Engineer: The target is a putative bacterial acetyltransferase: MQPGWRILPADFDDARLQALLTLHLDGMRRYSPACGVHALDLSGLKAPGVTLYTLWHDQALLGMGALRLDPDGVAEIKSMRTHPDHLGRGVGRALLEHLIAEACRQGYRRLSLETGSGPAFDAALNLYGARGFKKGEAFGGYTASDFNQFYRLDLKPA

The starting design is an 84-residue minibinder: SEEEEIERKAKEFLELLRKFFQQAFRKRLSKEEFKEKLREFLEKNPELFEAFAKSQGKDAEEWKDEFIEQAAEYYMMLKMLMRA

In silico complex, binder last:
């Protein structure tokens, strides 16, 4: 991790994070429905057992990534996003190492993820593969399909 | 006033619904499980749902099935956006 970089749990009231989340959720505008529940867009990231982490350099938000820790022993990476102005700087790697370390610290034996297929996901798959994640079976409540892939990393006990 | 009471109940409904969504994510509900549990939630909170529906210009009984489908689609979209 580069000097001066800091990883912190999310402050959802921070305008810089709100901007990155708006960008991350930009597909939501098509599904911001007449039913009036658009205010619940962050409910998944604020759910019990989920922690969103943010990577900072000085006042700049470089990226984010979430870790979901379930009581039944499942740990899952979610919502990885590098700020567009900071691509190619190792931000995803630094966040990934933080999530791995935190899952280990909490006593989890495996860190899992679900991701998509196709060229748009190549950078993420390269990141996970370079760290030693291996392709695996669907986990948790996921259903396997031609559109998704599942990867896992076995963790050593803390 | 009656309008103030409707607003208060609609706000209470959204707060309970927020907790419902958080639990749905925690339990990784499928779309069909989400719809089933949401229907139970609405049936346990009929006055709050009625106030919320009114605040949206809707009749609660006529709107209930559409609201459940729309909320479930929104939940599934949010799950997709949380992908690693």
């Amino acid at each position: 991790m580069q000097p001066g970089w800091r990883i912190l749990p999310a402050d959802f009231d921070d305008a810089r994070l709100q901007a990155l989340l708006t960008l991350h959720l930009d597909g939501m505008r098509r599904y911001s429905p007449a039913c009036g529940v658009h205010a619940l867009d962050l409910s998944g990231l604020k759910a019990p057992g989920v922690t969103l982490y943010t990577l900072w350099h000085d006042q700049a938000l470089l990226g984010m990534g979430a870790l979901r820790l379930d009581p039944d022993g499942v740990a899952e990476i979610k919502s990885m996003r590098t700020h567009p102005d900071h691509l190619g700087r190792g931000v995803g790697r630094a966040l990934l190492e933080h999530l791995i370390a935190e899952a280990c610290r909490q006593g989890y034996r495996r860190l899992s993820l679900e991701t998509g297929s196709g060229p748009a996901f190549d950078a993420a798959l390269n990141l996970y593969g370079a760290r030693g994640f291996k392709k695996g079976e669907a986990f948790g409540g996921y259903t396997a399909s031609d559109f998704n892939q599942f990867y896992r990393l076995d963790l050593k006990p803390a | 006033s009656e309008e103030e009471e409707i607003e208060r109940k609609a706000k209470e409904f959204l707060e309970l619904l927020r907790k419902f969504f958080q639990q749905a994510f925690r339990k990784r509900l499928s779309k069909e499980e989400f719809k089933e549990k949401l229907r139970e939630f609405l049936e346990k909170n009929p006055e709050l749902f009625e106030a919320f529906a009114k605040s949206q210009g809707k009749d609660a009984e006529e709107w209930k099935d559409e609201f459940i489908e729309q909320a479930a689609e929104y939940y599934m979209m949010l799950k997709m956006l949380m992908r690693a």

How does it sit on the target?

Analyst: Every structure and binding outcome here is computed rather than measured. The binder's first helix lies along target L40 to P48, and binder R28, in the following loop, pairs with target D70 and E76. The fourth helix covers target residues that include M28, Y31 and C35. The binder's tail, R83 and A84, reaches the target strand around E114.

Engineer: For the first step, does binding get better or worse with A71M?

Analyst: Far better, by the prediction, so this becomes the baseline. Alanine 71, on the fourth helix, only grazes target C35, whereas methionine reaches target P33 and V37. The longer nonpolar chain probably fills space that alanine leaves empty. Nearby, binder Y74 trades packing against target D41 for a hydrogen bond to it.

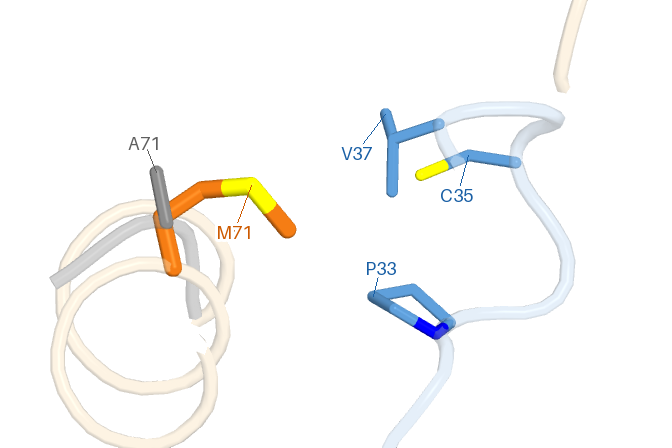
A71M beside target P33, C35 and V37, with the old side chain gray, the new one orange and target residues blue. These views use one predicted model apiece and draw its polar contacts as dashes; the discussion ignores those that don't recur across predictions.

Engineer: Would you keep L14V/R28Q or drop it?

Analyst: Drop it; predicted binding suffers badly. On the first helix, L14 brushes target G36 and V37, and valine holds no lasting contact. Glutamine 28 hydrogen-bonds to target Y142 but gives up arginine's salt bridges to target D70 and E76. Binder F25 also loses its backbone hydrogen bond to target R68. The lost charge pairing is the likelier cause, though this step does not separate the two mutations.

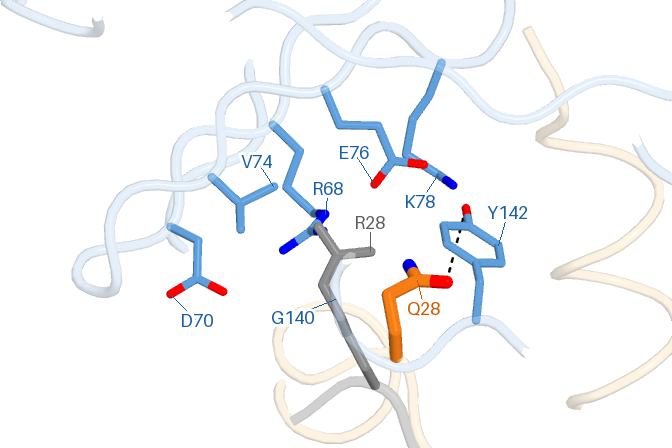
R28Q among target R68, D70, E76 and Y142.

Engineer: Is R83M worth pursuing for binding?

Analyst: No, it is predicted to bind worse. In the tail, R83 rests against target E114 and T115 and forms a salt bridge with E114. Methionine keeps that packing, reaches target F121 and F147, and makes a backbone hydrogen bond with target S79, but these apparently fail to repay the missing charge. Binder R26 and R28 also lose packing against target P48 and R68, respectively.

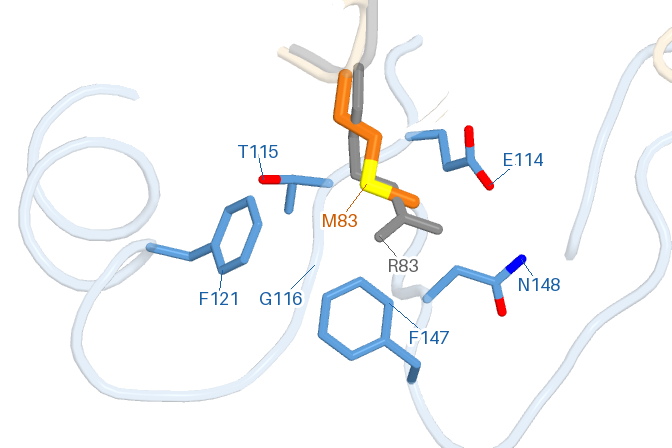
R83M near target E114, T115, F121 and F147.

Engineer: Does R83N enhance binding?

Analyst: No, it sharply reduces modelled binding. Asparagine also stays against target E114 and T115 and bonds to the S79 backbone, but it has neither arginine's salt bridge nor methionine's contact with the phenylalanines. That may be why a short, neutral side chain costs more than a long one.

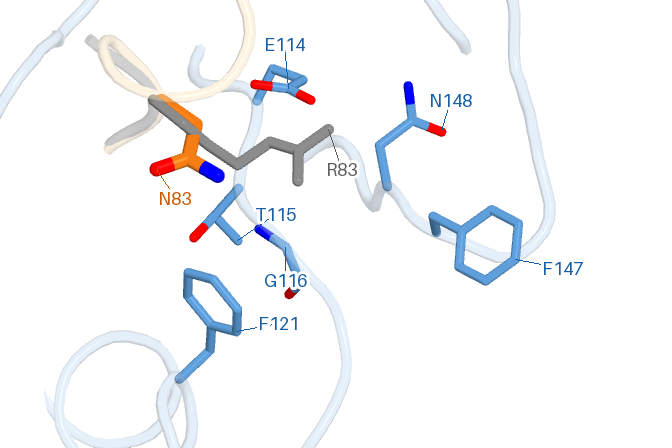
R83N with target E114, T115, F121 and F147.

Engineer: Can you tell me whether binding to the target gets worse or better with M77T?

Analyst: Most likely neither; the prediction is about level, and the baseline stays. M77, on the fourth helix, touches target M28 and Y31. Threonine retains only M28, and binder A84 loses contact with target Y128. Methionine's reach to Y31 seems to contribute little.

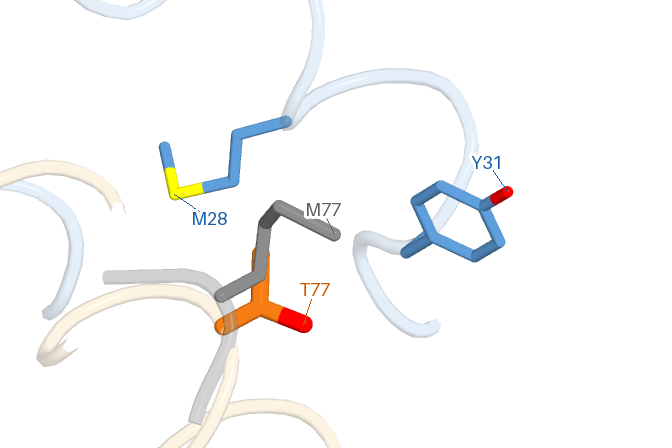
M77T beside target M28 and Y31.

Engineer: Would you keep or drop R26E?

Analyst: Either would do, as computed binding hardly shifts, so R26 stays. At this end of the first helix, both residues lean on target P48 and hydrogen-bond through their backbone to target R68. A backbone bond needs no particular side chain, which may explain why reversing the charge is tolerated.

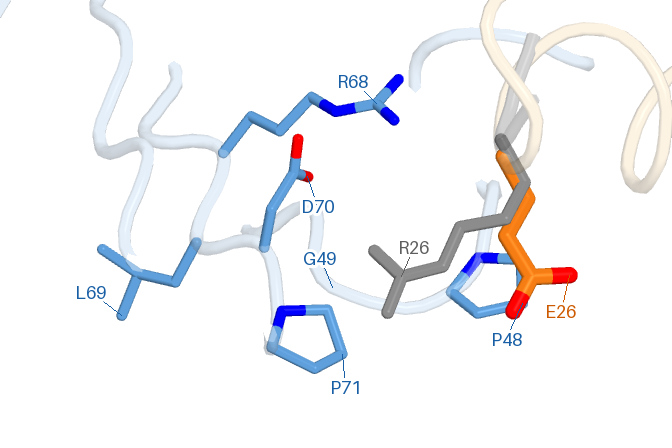
R26E near target P48, R68 and P71.

Engineer: Is M77S worth pursuing?

Analyst: Not for binding, which is predicted to be about the same. Serine gives up target M28 and only skims Y31, while binder E73 and Y74 pick up contact with Y31. Those neighbours may compensate, and position 77 again looks permissive. The baseline retains methionine.

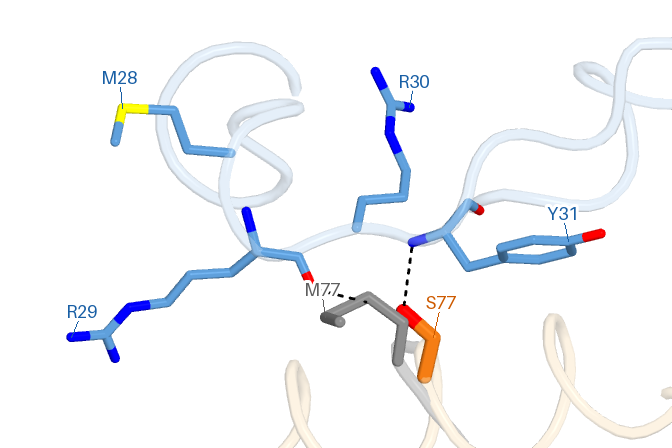
M77S alongside target M28, R29, R30 and Y31.

Engineer: Does A84S strengthen binding?

Analyst: No, predicted binding is far weaker, and the variant cannot be placed reliably on the target. In the baseline, this terminal alanine nestles against target I77, L113 and Y128, while its backbone hydrogen-bonds to E114 and T115. A hydroxyl may be costly to bury in such nonpolar surroundings, but without a dependable structure that remains an inference.

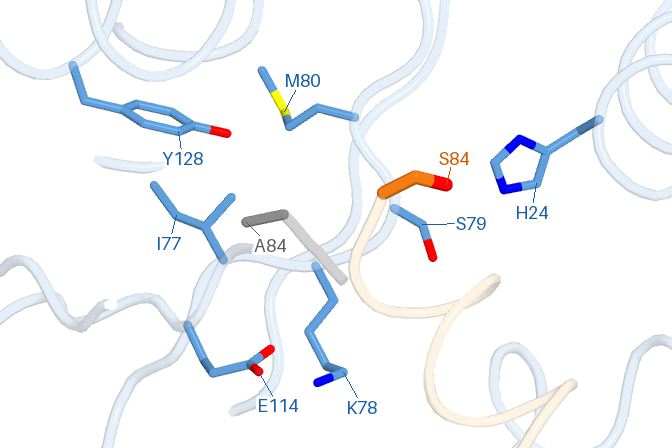
A84S laid onto the earlier design's pose, near target I77, E114 and Y128.

Engineer: Is binding better or worse with F52W/Y74Q?

Analyst: Far worse in the prediction, again with no trustworthy bound arrangement. F52, on the third helix, makes only glancing contact with target C35 and V37. Y74, on the fourth, lies against target M28, V37 and L40 and hydrogen-bonds to D41 and the backbones of V37 and D41. Losing that ring and hydroxyl could explain the result, but the bulkier tryptophan may also interfere.

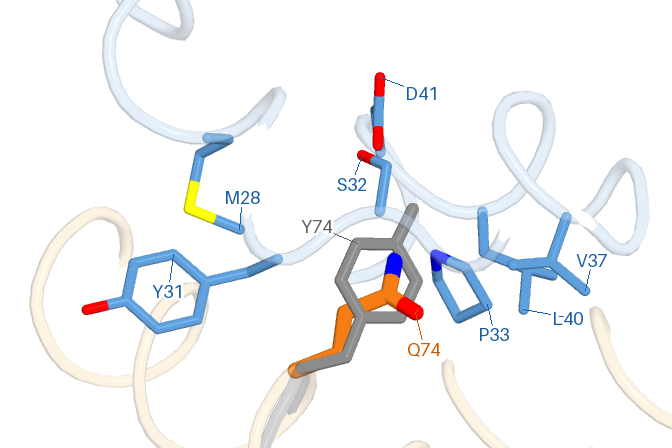
Y74Q laid onto the earlier design's pose, among target M28, V37, L40 and D41.

Engineer: Should R18E/R83M be kept or dropped?

Analyst: Either way, expected binding is about unchanged, and the baseline stands. Position 18, on the first helix, touches target L40 as arginine or glutamate. Methionine 83 again forfeits the salt bridge to target E114 and reaches F147. Since R83M alone does worse against the same baseline, R18E appears to offset it, although the contacts do not show how.

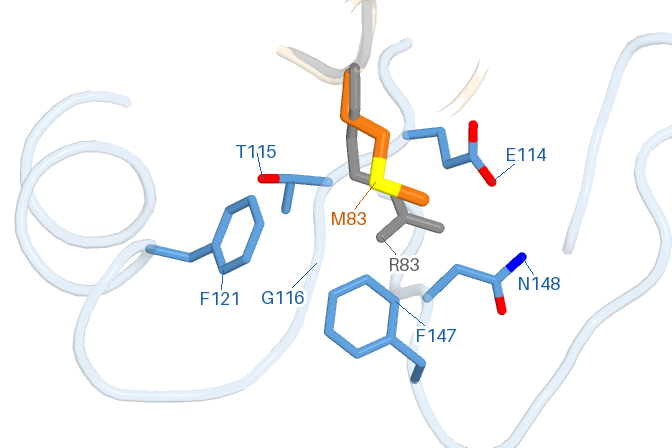
R83M, from the paired mutation, beside target E114, T115 and F147.

Engineer: Is M71I worth taking further?

Analyst: No, it binds worse in the model. Isoleucine holds on to target V37 but loses P33, and binder Y74 loses its contact with target L40 and its bond to the D41 backbone. Taken with alanine, this suggests that the site suits methionine's long, flexible chain better than a short or branched one.

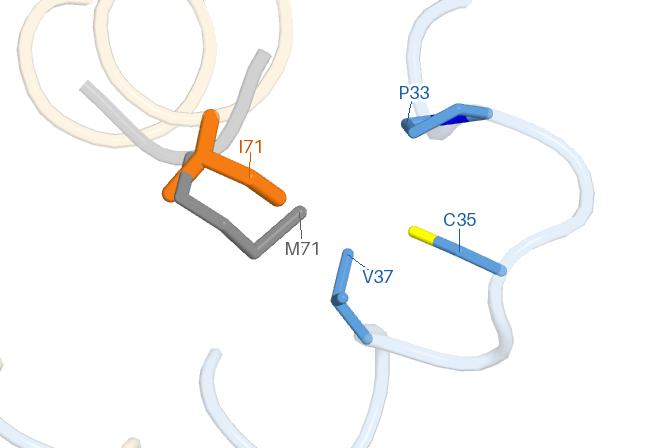
M71I next to target P33, C35 and V37.

Engineer: Does R26Y enhance binding to the target?

Analyst: Yes, it enhances predicted binding and joins A71M in the baseline. Tyrosine keeps the contact with target P48 and the backbone bond to R68, while binder R83 gains contact with target F147. Aromatic rings often stack well on proline, which could explain why tyrosine helps where glutamate makes no difference, but the unchanged partners at position 26 do not establish that.

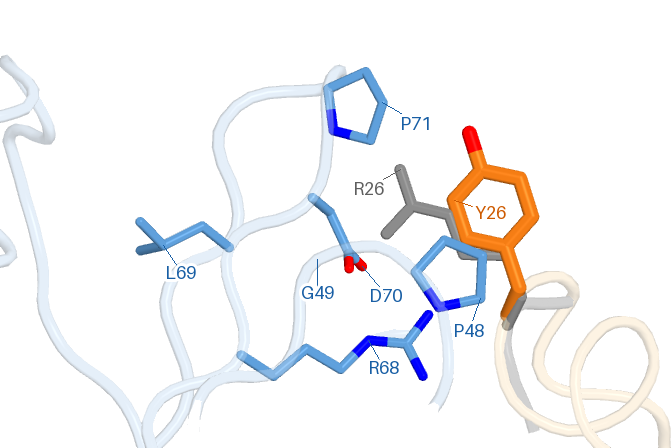
R26Y near target P48, R68 and P71.

Engineer: Does binding get worse or better with R28F?

Analyst: Much worse, according to the prediction. Phenylalanine settles against target R68, G141 and Y142 but cannot form salt bridges with D70 and E76. Binder F25 again loses its backbone bond to target R68. Both losses also accompany glutamine, so this acidic patch seems to need a positive charge more than new packing.

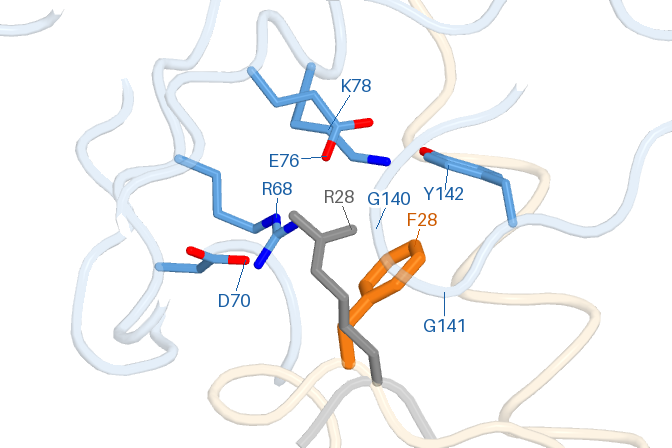
R28F among target R68, D70, E76 and Y142.

Engineer: Would you keep R18E/L81A or drop it?

Analyst: Keep it; modelled binding improves, and both mutations enter the baseline. Glutamate 18 still touches target L40. Near the end of the fourth helix, alanine 81 preserves the backbone bond to target H24 but sheds leucine's contacts with L25 and M28, and binder Y74 also leaves M28. These losses do not explain the gain. The earlier pairing hints that R18E helps, but neither mutation is tested alone.

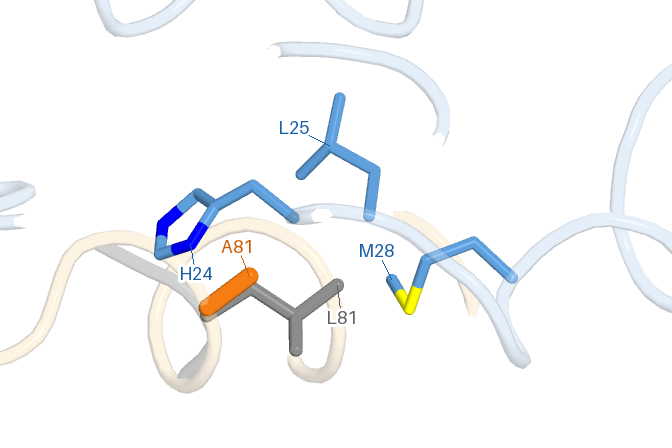
L81A beside target H24, L25 and M28.

Engineer: Is Q22E worth pursuing?

Analyst: Not for binding; the computed result is about the same, so Q22 stays. This first-helix glutamine lies against target S43, K46 and A47. Glutamate keeps the first two and loses A47, and no salt bridge with K46 appears despite the opposite charges.

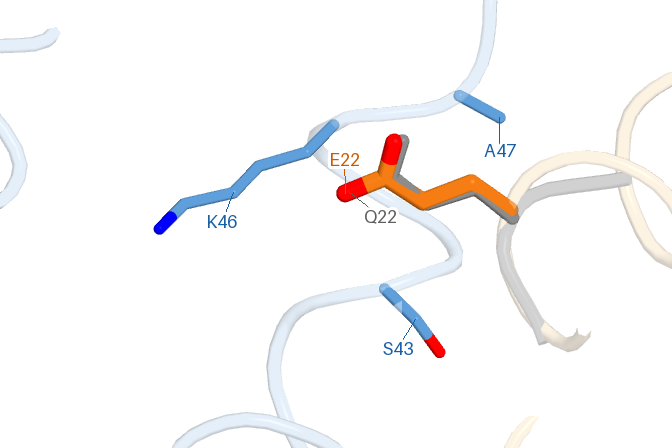
Q22E with target S43, K46 and A47.

Engineer: Which design comes out best overall?

Analyst: The R18E/R26Y/A71M/L81A variant, predicted to bind far better than the start and with a confidently modelled interface: SEEEEIERKAKEFLELLEKFFQQAFYKRLSKEEFKEKLREFLEKNPELFEAFAKSQGKDAEEWKDEFIEQMAEYYMMLKMAMRA

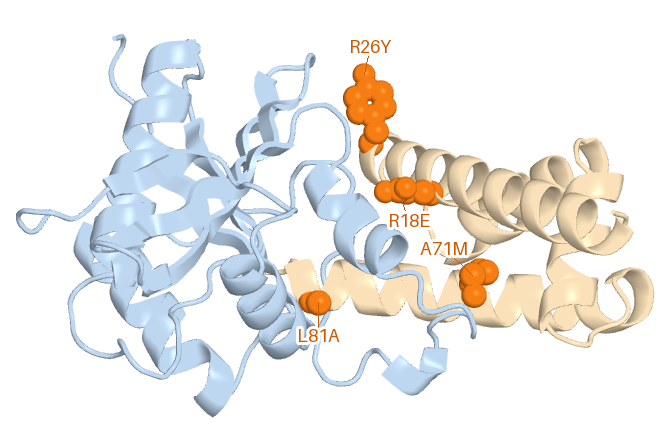
The final complex, with the target pale blue, the binder pale orange and side chains that differ from the start as orange spheres.

Engineer: What does this target want from a binder?

Analyst: The predictions favor arginine at binder position 28, facing target D70 and E76, and at 83, facing target E114. They favor a long, flexible nonpolar chain at 71 against target P33, tyrosine at 26 against target P48, and a small alanine at 84 among target I77, L113 and Y128. Binder Y74 probably matters too, combining packing with hydrogen bonds to target D41, though that evidence comes from a double mutation. E18 and A81 are favored as a pair.

Binder position 77 tolerates small polar residues, and 22 and 26 accept glutamate without predicted gain. The predictions argue against removing the charge at 28 or 83, even in exchange for nonpolar contacts, and against branched isoleucine at 71, serine at 84 and the F52W/Y74Q combination.